# Fitting a nanobody to a GntR-type helix-turn-helix domain

A surface that mixes short helices with exposed loops poses an awkward chemical problem. Its hydrophobic side chains are best covered, but covering them can also strip water from neighboring hydroxyls and backbone amides, which then need new hydrogen-bond partners. Our nanobody faces such a surface on an HTH gntR-type domain-containing protein from Eubacteriales. All the structures and binding outcomes here come from computation, and none has been measured.

Target sequence: MNIILDTESNISIYEQIVKSIKNSIIQEEIMPGDLLPSIRSLARDLQISVITTKRAYEELEKEGLIYSVQGKGFYVKEPNRQKLREEQLKDFENNFESLINEGKKLELTLEDMQDILKTLYEGR

Starting nanobody: QVQLQESGGGSVQAGGSLKLSCAASGRTISDYAMGWFRQAPGQDREFVATIFVGGRTFYADSVKGRFTISRDNAKNTGYLQMNSLKPEDTAVYYCAAAPLDATAPPSHWDYWGQGTQVTVSS

The predicted pose of the binder on its target:
Amino acid sequence: MNIILDTESNISIYEQIVKSIKNSIIQEEIMPGDLLPSIRSLARDLQISVITTKRAYEELEKEGLIYSVQGKGFYVKEPNRQKLREEQLKDFENNFESLINEGKKLELTLEDMQDILKTLYEGR
Amino acid sequence: QVQLQESGGGSVQAGGSLKLSCAASGRTISDYAMGWFRQAPGQDREFVATIFVGGRTFYADSVKGRFTISRDNAKNTGYLQMNSLKPEDTAVYYCAAAPLDATAPPSHWDYWGQGTQVTVSS
């Protein structure tokens, strides 16, 4: 599991950790029942605070993606695949809308955007 | 709860150096990320540098290689060493602190100093 932090992002450090681990679960890079790194180990490896790392794990547990076992640590939980897919599609739509609005600022027409979309979708 | 006071600002000619200090009181700063921002007249507050509780540092591209952020937890003080100063570095410099590690967005920082003026003349 590789976590890369983007210091230029508007997304907070702990939220980036949440998204990275969530994506690893969705992509099956880590599987239900896998043990996650301890909060202290991850904080040391990323050179961030324990509080930031703890906040990320608390958010993942709140979302039902991980669970704690006293004396053992945090484990990956079987996700609700349908709910995760719905969230991914909604995030995609929001990002797409943002790009469309930027395109309108560049005075691109619907036809221009359709041509760009077709080219990109069919590209190699 | 955390109070921050900057010092060390002033006027310097281009190519010169200044070291800013940020004295913290009210709480031990060792549990907080510290950052520096700057604001030139008519501009938004711009991220300069951060040092996380764990020691990881990040810099804006405009200051990389010239500025160094550091901290002395025993003195409850953060620092910004500014070398090879340019007229475009002229701004009010603000120290900031947060319990969660933070970088560029000012809204991620909980505590702010009142600022110290840095003026770089050509």
């Amino acid at each position: 599991m590789n976590i890369i932090l983007d210091t230029e992002s508007n997304i907070s450090i702990y939220e980036q950790i949440v998204k990275s681990i969530k994506n690893s679960i969705i992509q099956e890079e880590i599987m239900p029942g896998d043990l996650l790194p301890s909060i202290r180990s991850l904080a040391r490896d990323l050179q961030i605070s324990v509080i930031t790392t703890k906040r990320a794990y608390e958010e993942l547990e709140k979302e039902g993606l991980i669970y704690s076992v006293q004396g053992k640590g945090f484990y990956v939980k079987e996700p609700n695949r349908q709910k995760l897919r719905e969230e991914q599609l909604k995030d995609f739509e929001n990002n797409f809308e943002s790009l469309i609005n930027e395109g309108k600022k560049l005075e691109l027409t619907l036809e221009d955007m359709q041509d760009i979309l077709k080219t990109l979708y069919e590209g190699r | 709860q955390v109070q921050l006071q900057e010092s060390g600002g002033g006027s310097v000619q281009a190519g010169g150096s200044l070291k800013l200090s940020c004295a913290a009181s009210g709480r031990t700063i060792s549990d907080y990320a510290m950052g520096w921002f700057r604001q030139a007249p008519g501009q938004d507050r711009e991220f300069v540098a951060t040092i996380f509780v764990g020691g990881r540092t990040f810099y804006a591209d405009s200051v990389k290689g010239r500025f160094t952020i550091s901290r002395d937890n025993a003195k409850n003080t953060g620092y910004l060493q500014m070398n090879s100063l340019k007229p475009e570095d002229t701004a009010v410099y603000y120290c900031a602190a947060a319990p969660l590690d933070a970088t560029a967005p000012p809204s991620h920082w909980d505590y702010w100093g009142q600022g110290t003026q840095v003026t770089v003349s050509s």

Residues are numbered sequentially along each chain, without an antibody numbering scheme. Each variant is made from the best design so far and compared with it.

## The CDR2 and CDR3 contacts

The first variant combines G54T in CDR2 with L100I in CDR3, and it is computed to be unfavorable. In the starting design, the binder's G54 grazes target Q47 and I48, while its L100 rests against target Y14 and I51. The variant cannot be placed with confidence. Both new residues branch at the beta carbon, which may crowd the site or restrict the loops, but their effects cannot be separated.

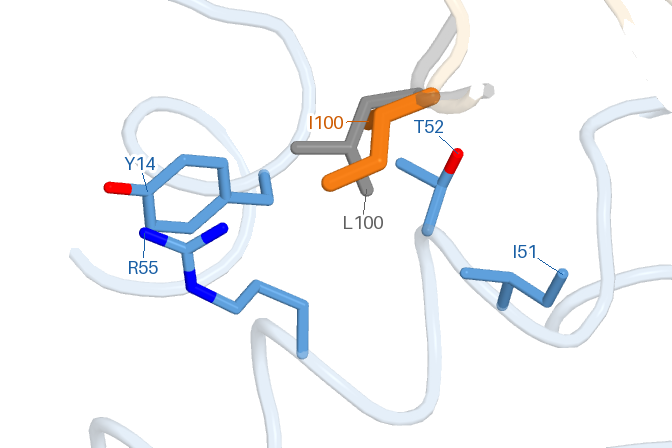
L100I beside target Y14, I51, T52 and R55, with the old side chain gray, the new one orange and the target's residues blue. Each close-up shows one of several predicted models, with close polar atoms joined by dashes; some don't hold up in repeat predictions, and the text doesn't count them.

Pairing F52N with L100W is also computed to be unfavorable. The binder's F52, in CDR2, normally covers target I13 and I48. A polar amide replaces that ring while a bulky indole replaces the leucine, and no reliable binding geometry emerges. Either change could be responsible.

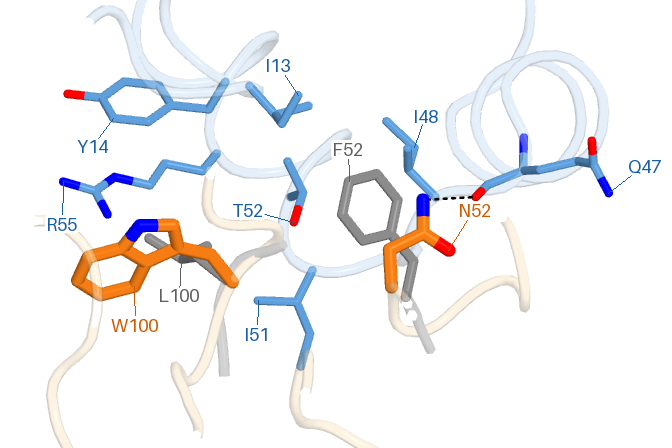
L100W and F52N with target I13, Y14, Q47, I48, I51, T52 and R55.

T103S, in CDR3, comes out neutral in the computation and is not kept. Like threonine, serine lies against target T7 and hydrogen-bonds to its backbone, so the methyl group seems dispensable. A close approach between two acids, framework D61 and target E8, disappears without evident benefit.

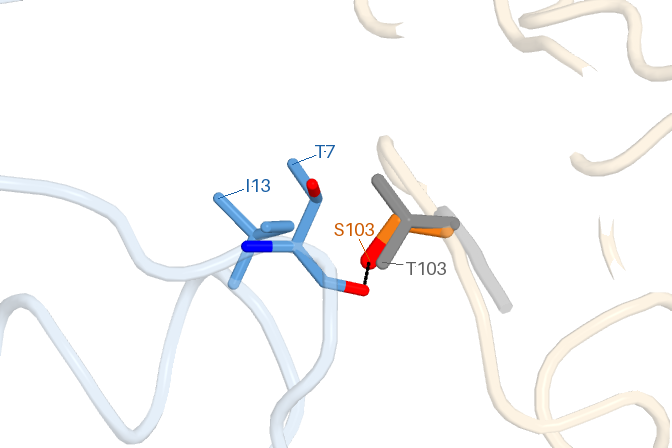
T103S next to target T7 and I13.

On its own, F52S is computed to be unfavorable, and the pose becomes uncertain. A small hydroxyl side chain cannot cover target I13 and I48 as phenylalanine does, which suggests that this hydrophobic contact helps seat CDR2.

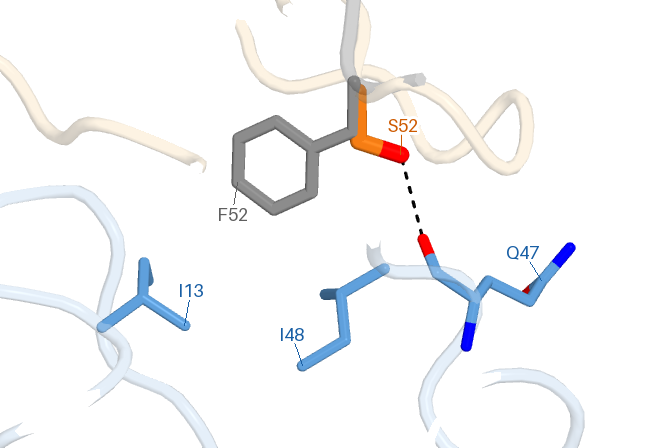
F52S with target I13, Q47 and I48.

For R56L in CDR2, the computed effect is negligible. Arginine hydrogen-bonds to the backbone of target L46 and leans on Q47, whereas leucine keeps only the Q47 contact. The charge and hydrogen bond apparently add little, but with nothing gained, R56 stays.

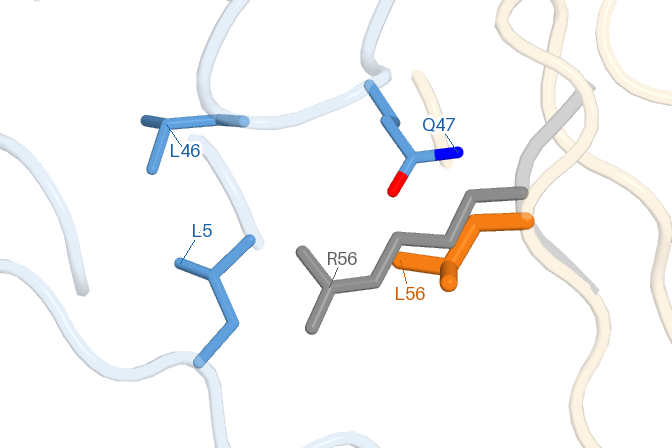
R56L near target L5, L46 and Q47.

A104S in CDR3 is likewise computed to be neutral and is set aside. Alanine just brushes target T7. Serine extends that light contact to E8 and S9, but its hydroxyl finds no hydrogen bond on the target.

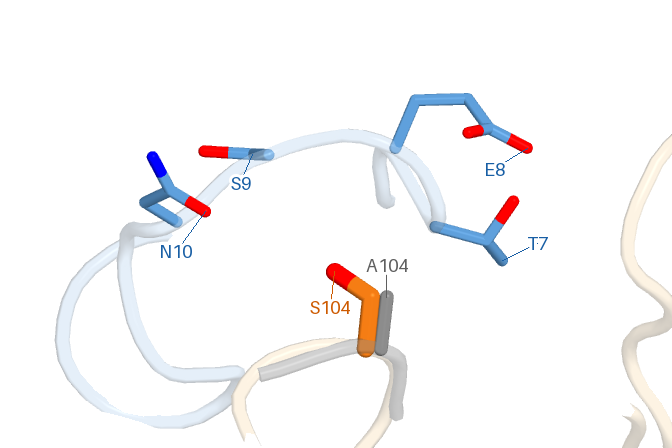
A104S alongside target T7, E8, S9 and N10.

## CDR3 against the target's helices

L100D is computed to be unfavorable, leaving no dependable pose. Where the binder's leucine meets target Y14 and I51, aspartate offers a shorter, charged group. A carboxylate is probably costly to remove from water against these largely nonpolar neighbors.

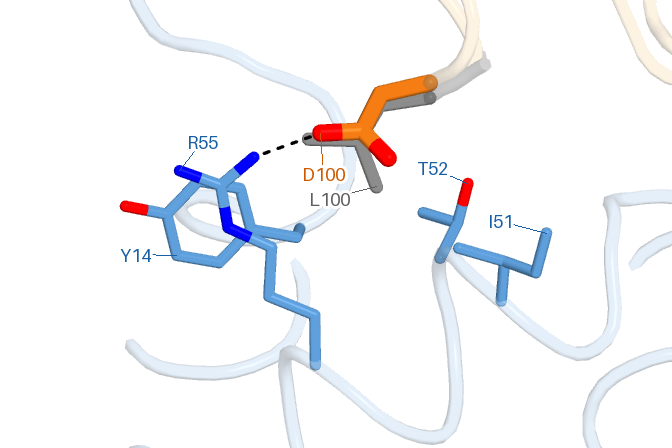
L100D with target Y14, I51, T52 and R55.

At the next position, D101H is computed to be unfavorable too. The binder's aspartate sits against target I13 and I48, hydrogen-bonds to S49 and T52 and to the S49 backbone, and bonds to T52 through its own backbone. With histidine, the complex is no longer confidently predicted. The larger ring probably cannot reproduce this compact network.

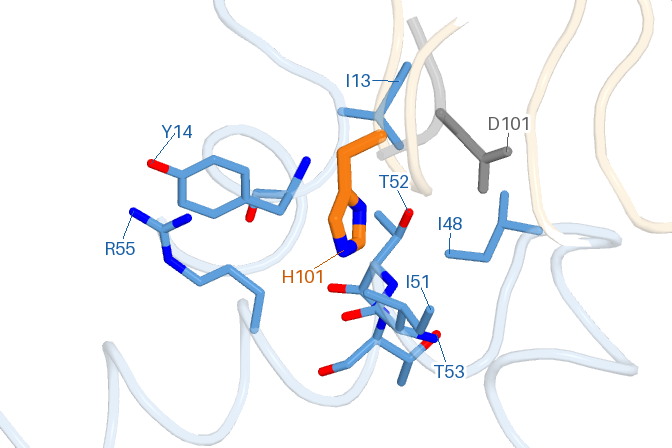
D101H, laid onto the earlier design's pose, with target I13, Y14, I48, I51, T52, T53 and R55.

The change L100A is computed to be unfavorable, again without a trustworthy pose. Alanine adds no charge, but it lacks leucine's reach toward target Y14 and I51. Taken with the aspartate result, this suggests that the position needs enough hydrophobic bulk to span the gap.

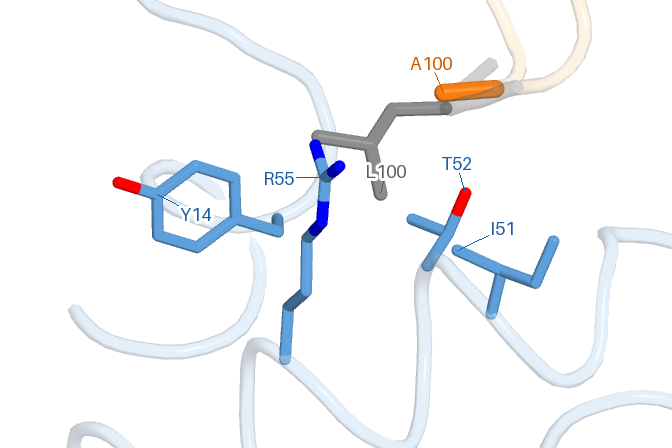
L100A facing target Y14, I51, T52 and R55.

With D101L, the computed outcome is unfavorable and the binder's placement is unresolved. Leucine might seem suited to target I13 and I48, but its side chain cannot hydrogen-bond to S49 or T52. Both replacements at 101 point to a need for a compact hydrogen-bond acceptor.

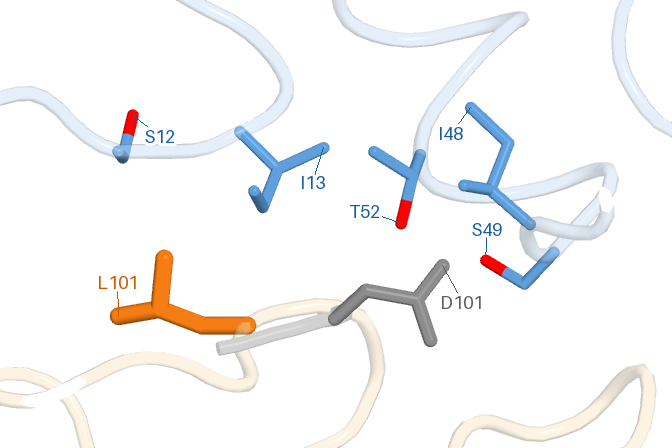
D101L, superimposed on the earlier design's pose, with target S12, I13, I48, S49 and T52.

## Around the target's loops

R56K is computed to make little difference, so the starting design remains the best so far. Lysine keeps the positive charge and the contact with target Q47, but loses the bond to the L46 backbone, while binder D101 slips away from target I13. As with leucine, arginine's hydrogen bond appears expendable.

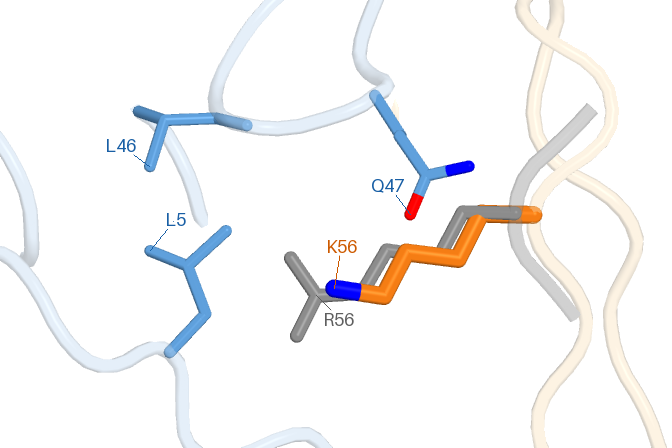
R56K near target L5, L46 and Q47.

T103G is computed to be favorable and becomes the best design so far. Glycine gives up threonine's hydrogen bond to the target T7 backbone and only skims that residue. In exchange, binder F52 reaches T7 and A104 settles against E8. Since serine made no difference, the gain may come from removing the side chain altogether, letting neighboring residues move in.

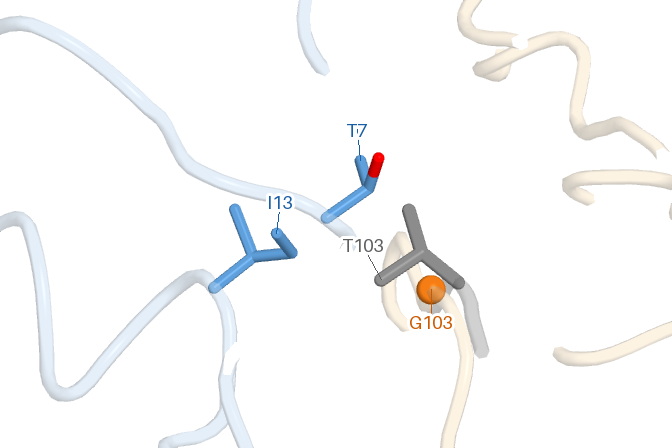
T103G next to target T7 and I13.

Next come R56H and P105N together, a pair that is computed to be favorable and is carried forward. The binder's H56 keeps the target Q47 contact without the bond to L46. In CDR3, N105 lies against target N10 as proline did and adds a hydrogen bond to its backbone.

Elsewhere, binder H108 also bonds to the N10 backbone, L100 reaches target R55, and D101 presses against S49, while the F52 contact with T7 and the D101 contact with I13 are lost. The new bonds to N10 are a plausible explanation, but neither change is tested alone.

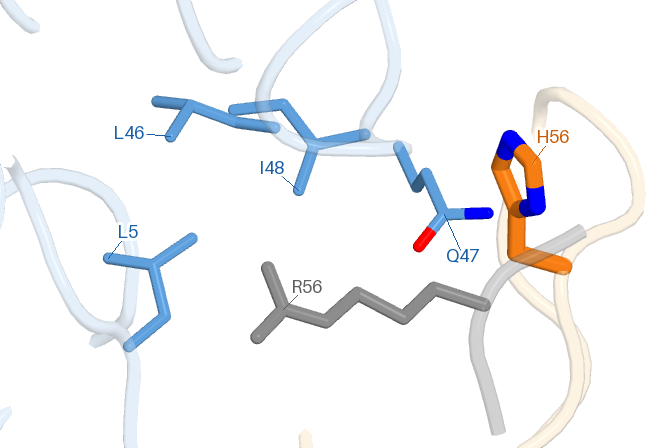
R56H with target L5, L46, Q47 and I48.

In CDR2, V53N is computed to be unfavorable. Asparagine touches target S49 as valine does, but makes no hydrogen bond to it, and binder D101 loses its packing against that serine. The amide may pay for partial burial with nothing in return.

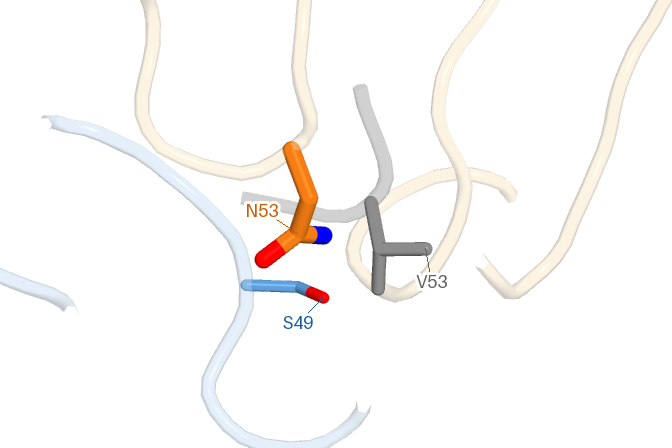
V53N against target S49.

G103Q is computed to be strongly unfavorable. The binder's glycine sits lightly against target T7 and I13, and with glutamine no credible pose is found. The series at this position suggests a tight space that tolerates serine or threonine, suits glycine better and cannot hold a long side chain.

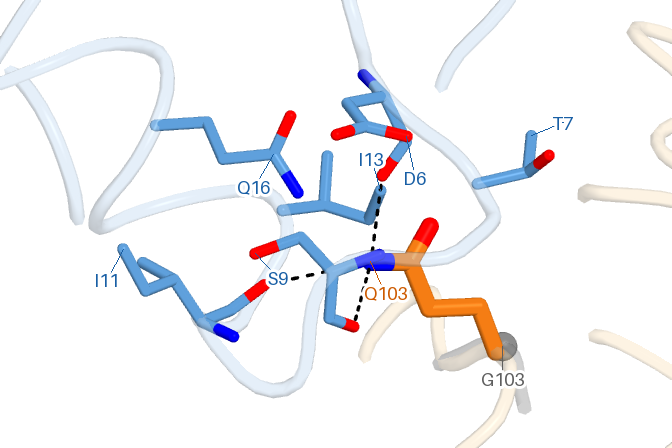
G103Q among target D6, T7, S9, I11, I13 and Q16.

F58G, in CDR2, is computed to be favorable and joins the best design so far. Phenylalanine lies against target T7, which glycine scarcely reaches. With the ring gone, binder T50 and F52 close on T7 and framework F47 meets E8, suggesting that the ring held this target loop away. The gain comes despite the loss of the L100 contact with R55, the D101 packing on S49 and the H108 bond to N10.

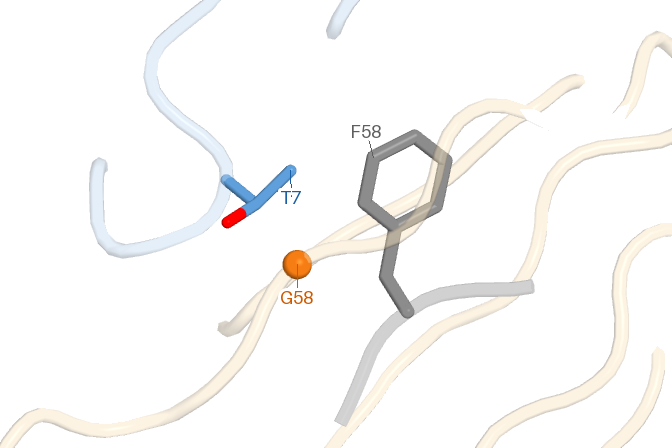
F58G beside target T7.

For N105Y, the computed result is unfavorable, and asparagine stays. Tyrosine still touches target N10 but loses the hydrogen bond to its backbone, and the backbone of binder D61 no longer bonds to target E8. Neither proline nor tyrosine makes the N10 bond, which supports a role for the small amide.

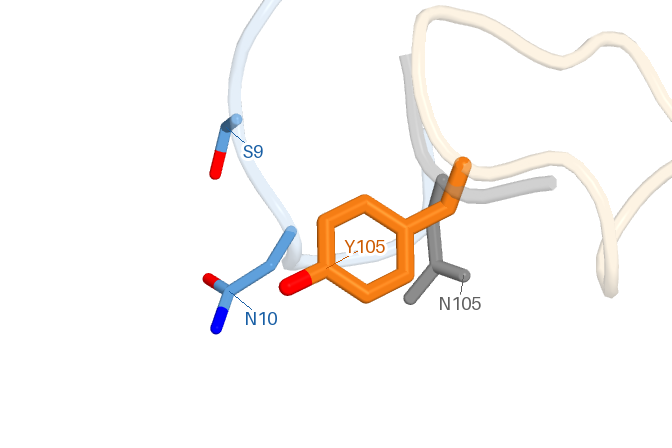
N105Y with target S9 and N10.

## The assembled interface

The best design overall carries R56H, F58G, T103G and P105N. It is predicted to bind far better than the starting nanobody, with a confidently modelled interface.

Final nanobody: QVQLQESGGGSVQAGGSLKLSCAASGRTISDYAMGWFRQAPGQDREFVATIFVGGHTGYADSVKGRFTISRDNAKNTGYLQMNSLKPEDTAVYYCAAAPLDAGANPSHWDYWGQGTQVTVSS

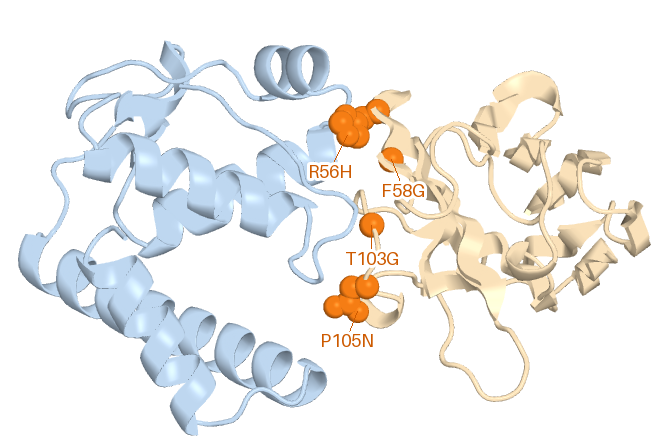
The whole final complex, with the target pale blue, the binder pale orange and the side chains that differ from the start as orange spheres.

## What this target wants from a binder

The predictions favor a compact polar anchor flanked by hydrophobic side chains. Binder D101 hydrogen-bonds to target S49 and T52, an aromatic F52 covers target T7, I13 and I48, and L100 rests on I51. A small nonpolar residue at 53 suits target S49. Position 56 is permissive, and in the final model the backbones of both G55 and H56 bond to the Q47 backbone.

Along the target's T7 to N10 loop, the predictions favor leaving room. Glycines at binder positions 58 and 103 appear to let F47, T50 and A104 approach, with A104 bonding to T7 backbone to backbone, while asparagine at 105 supplies a partner for the N10 backbone. The changes to avoid are small polar residues at 52, an amide at 53, short or acidic side chains at 100, bulkier replacements for D101, an aromatic ring at 105 and, above all, a long side chain at 103.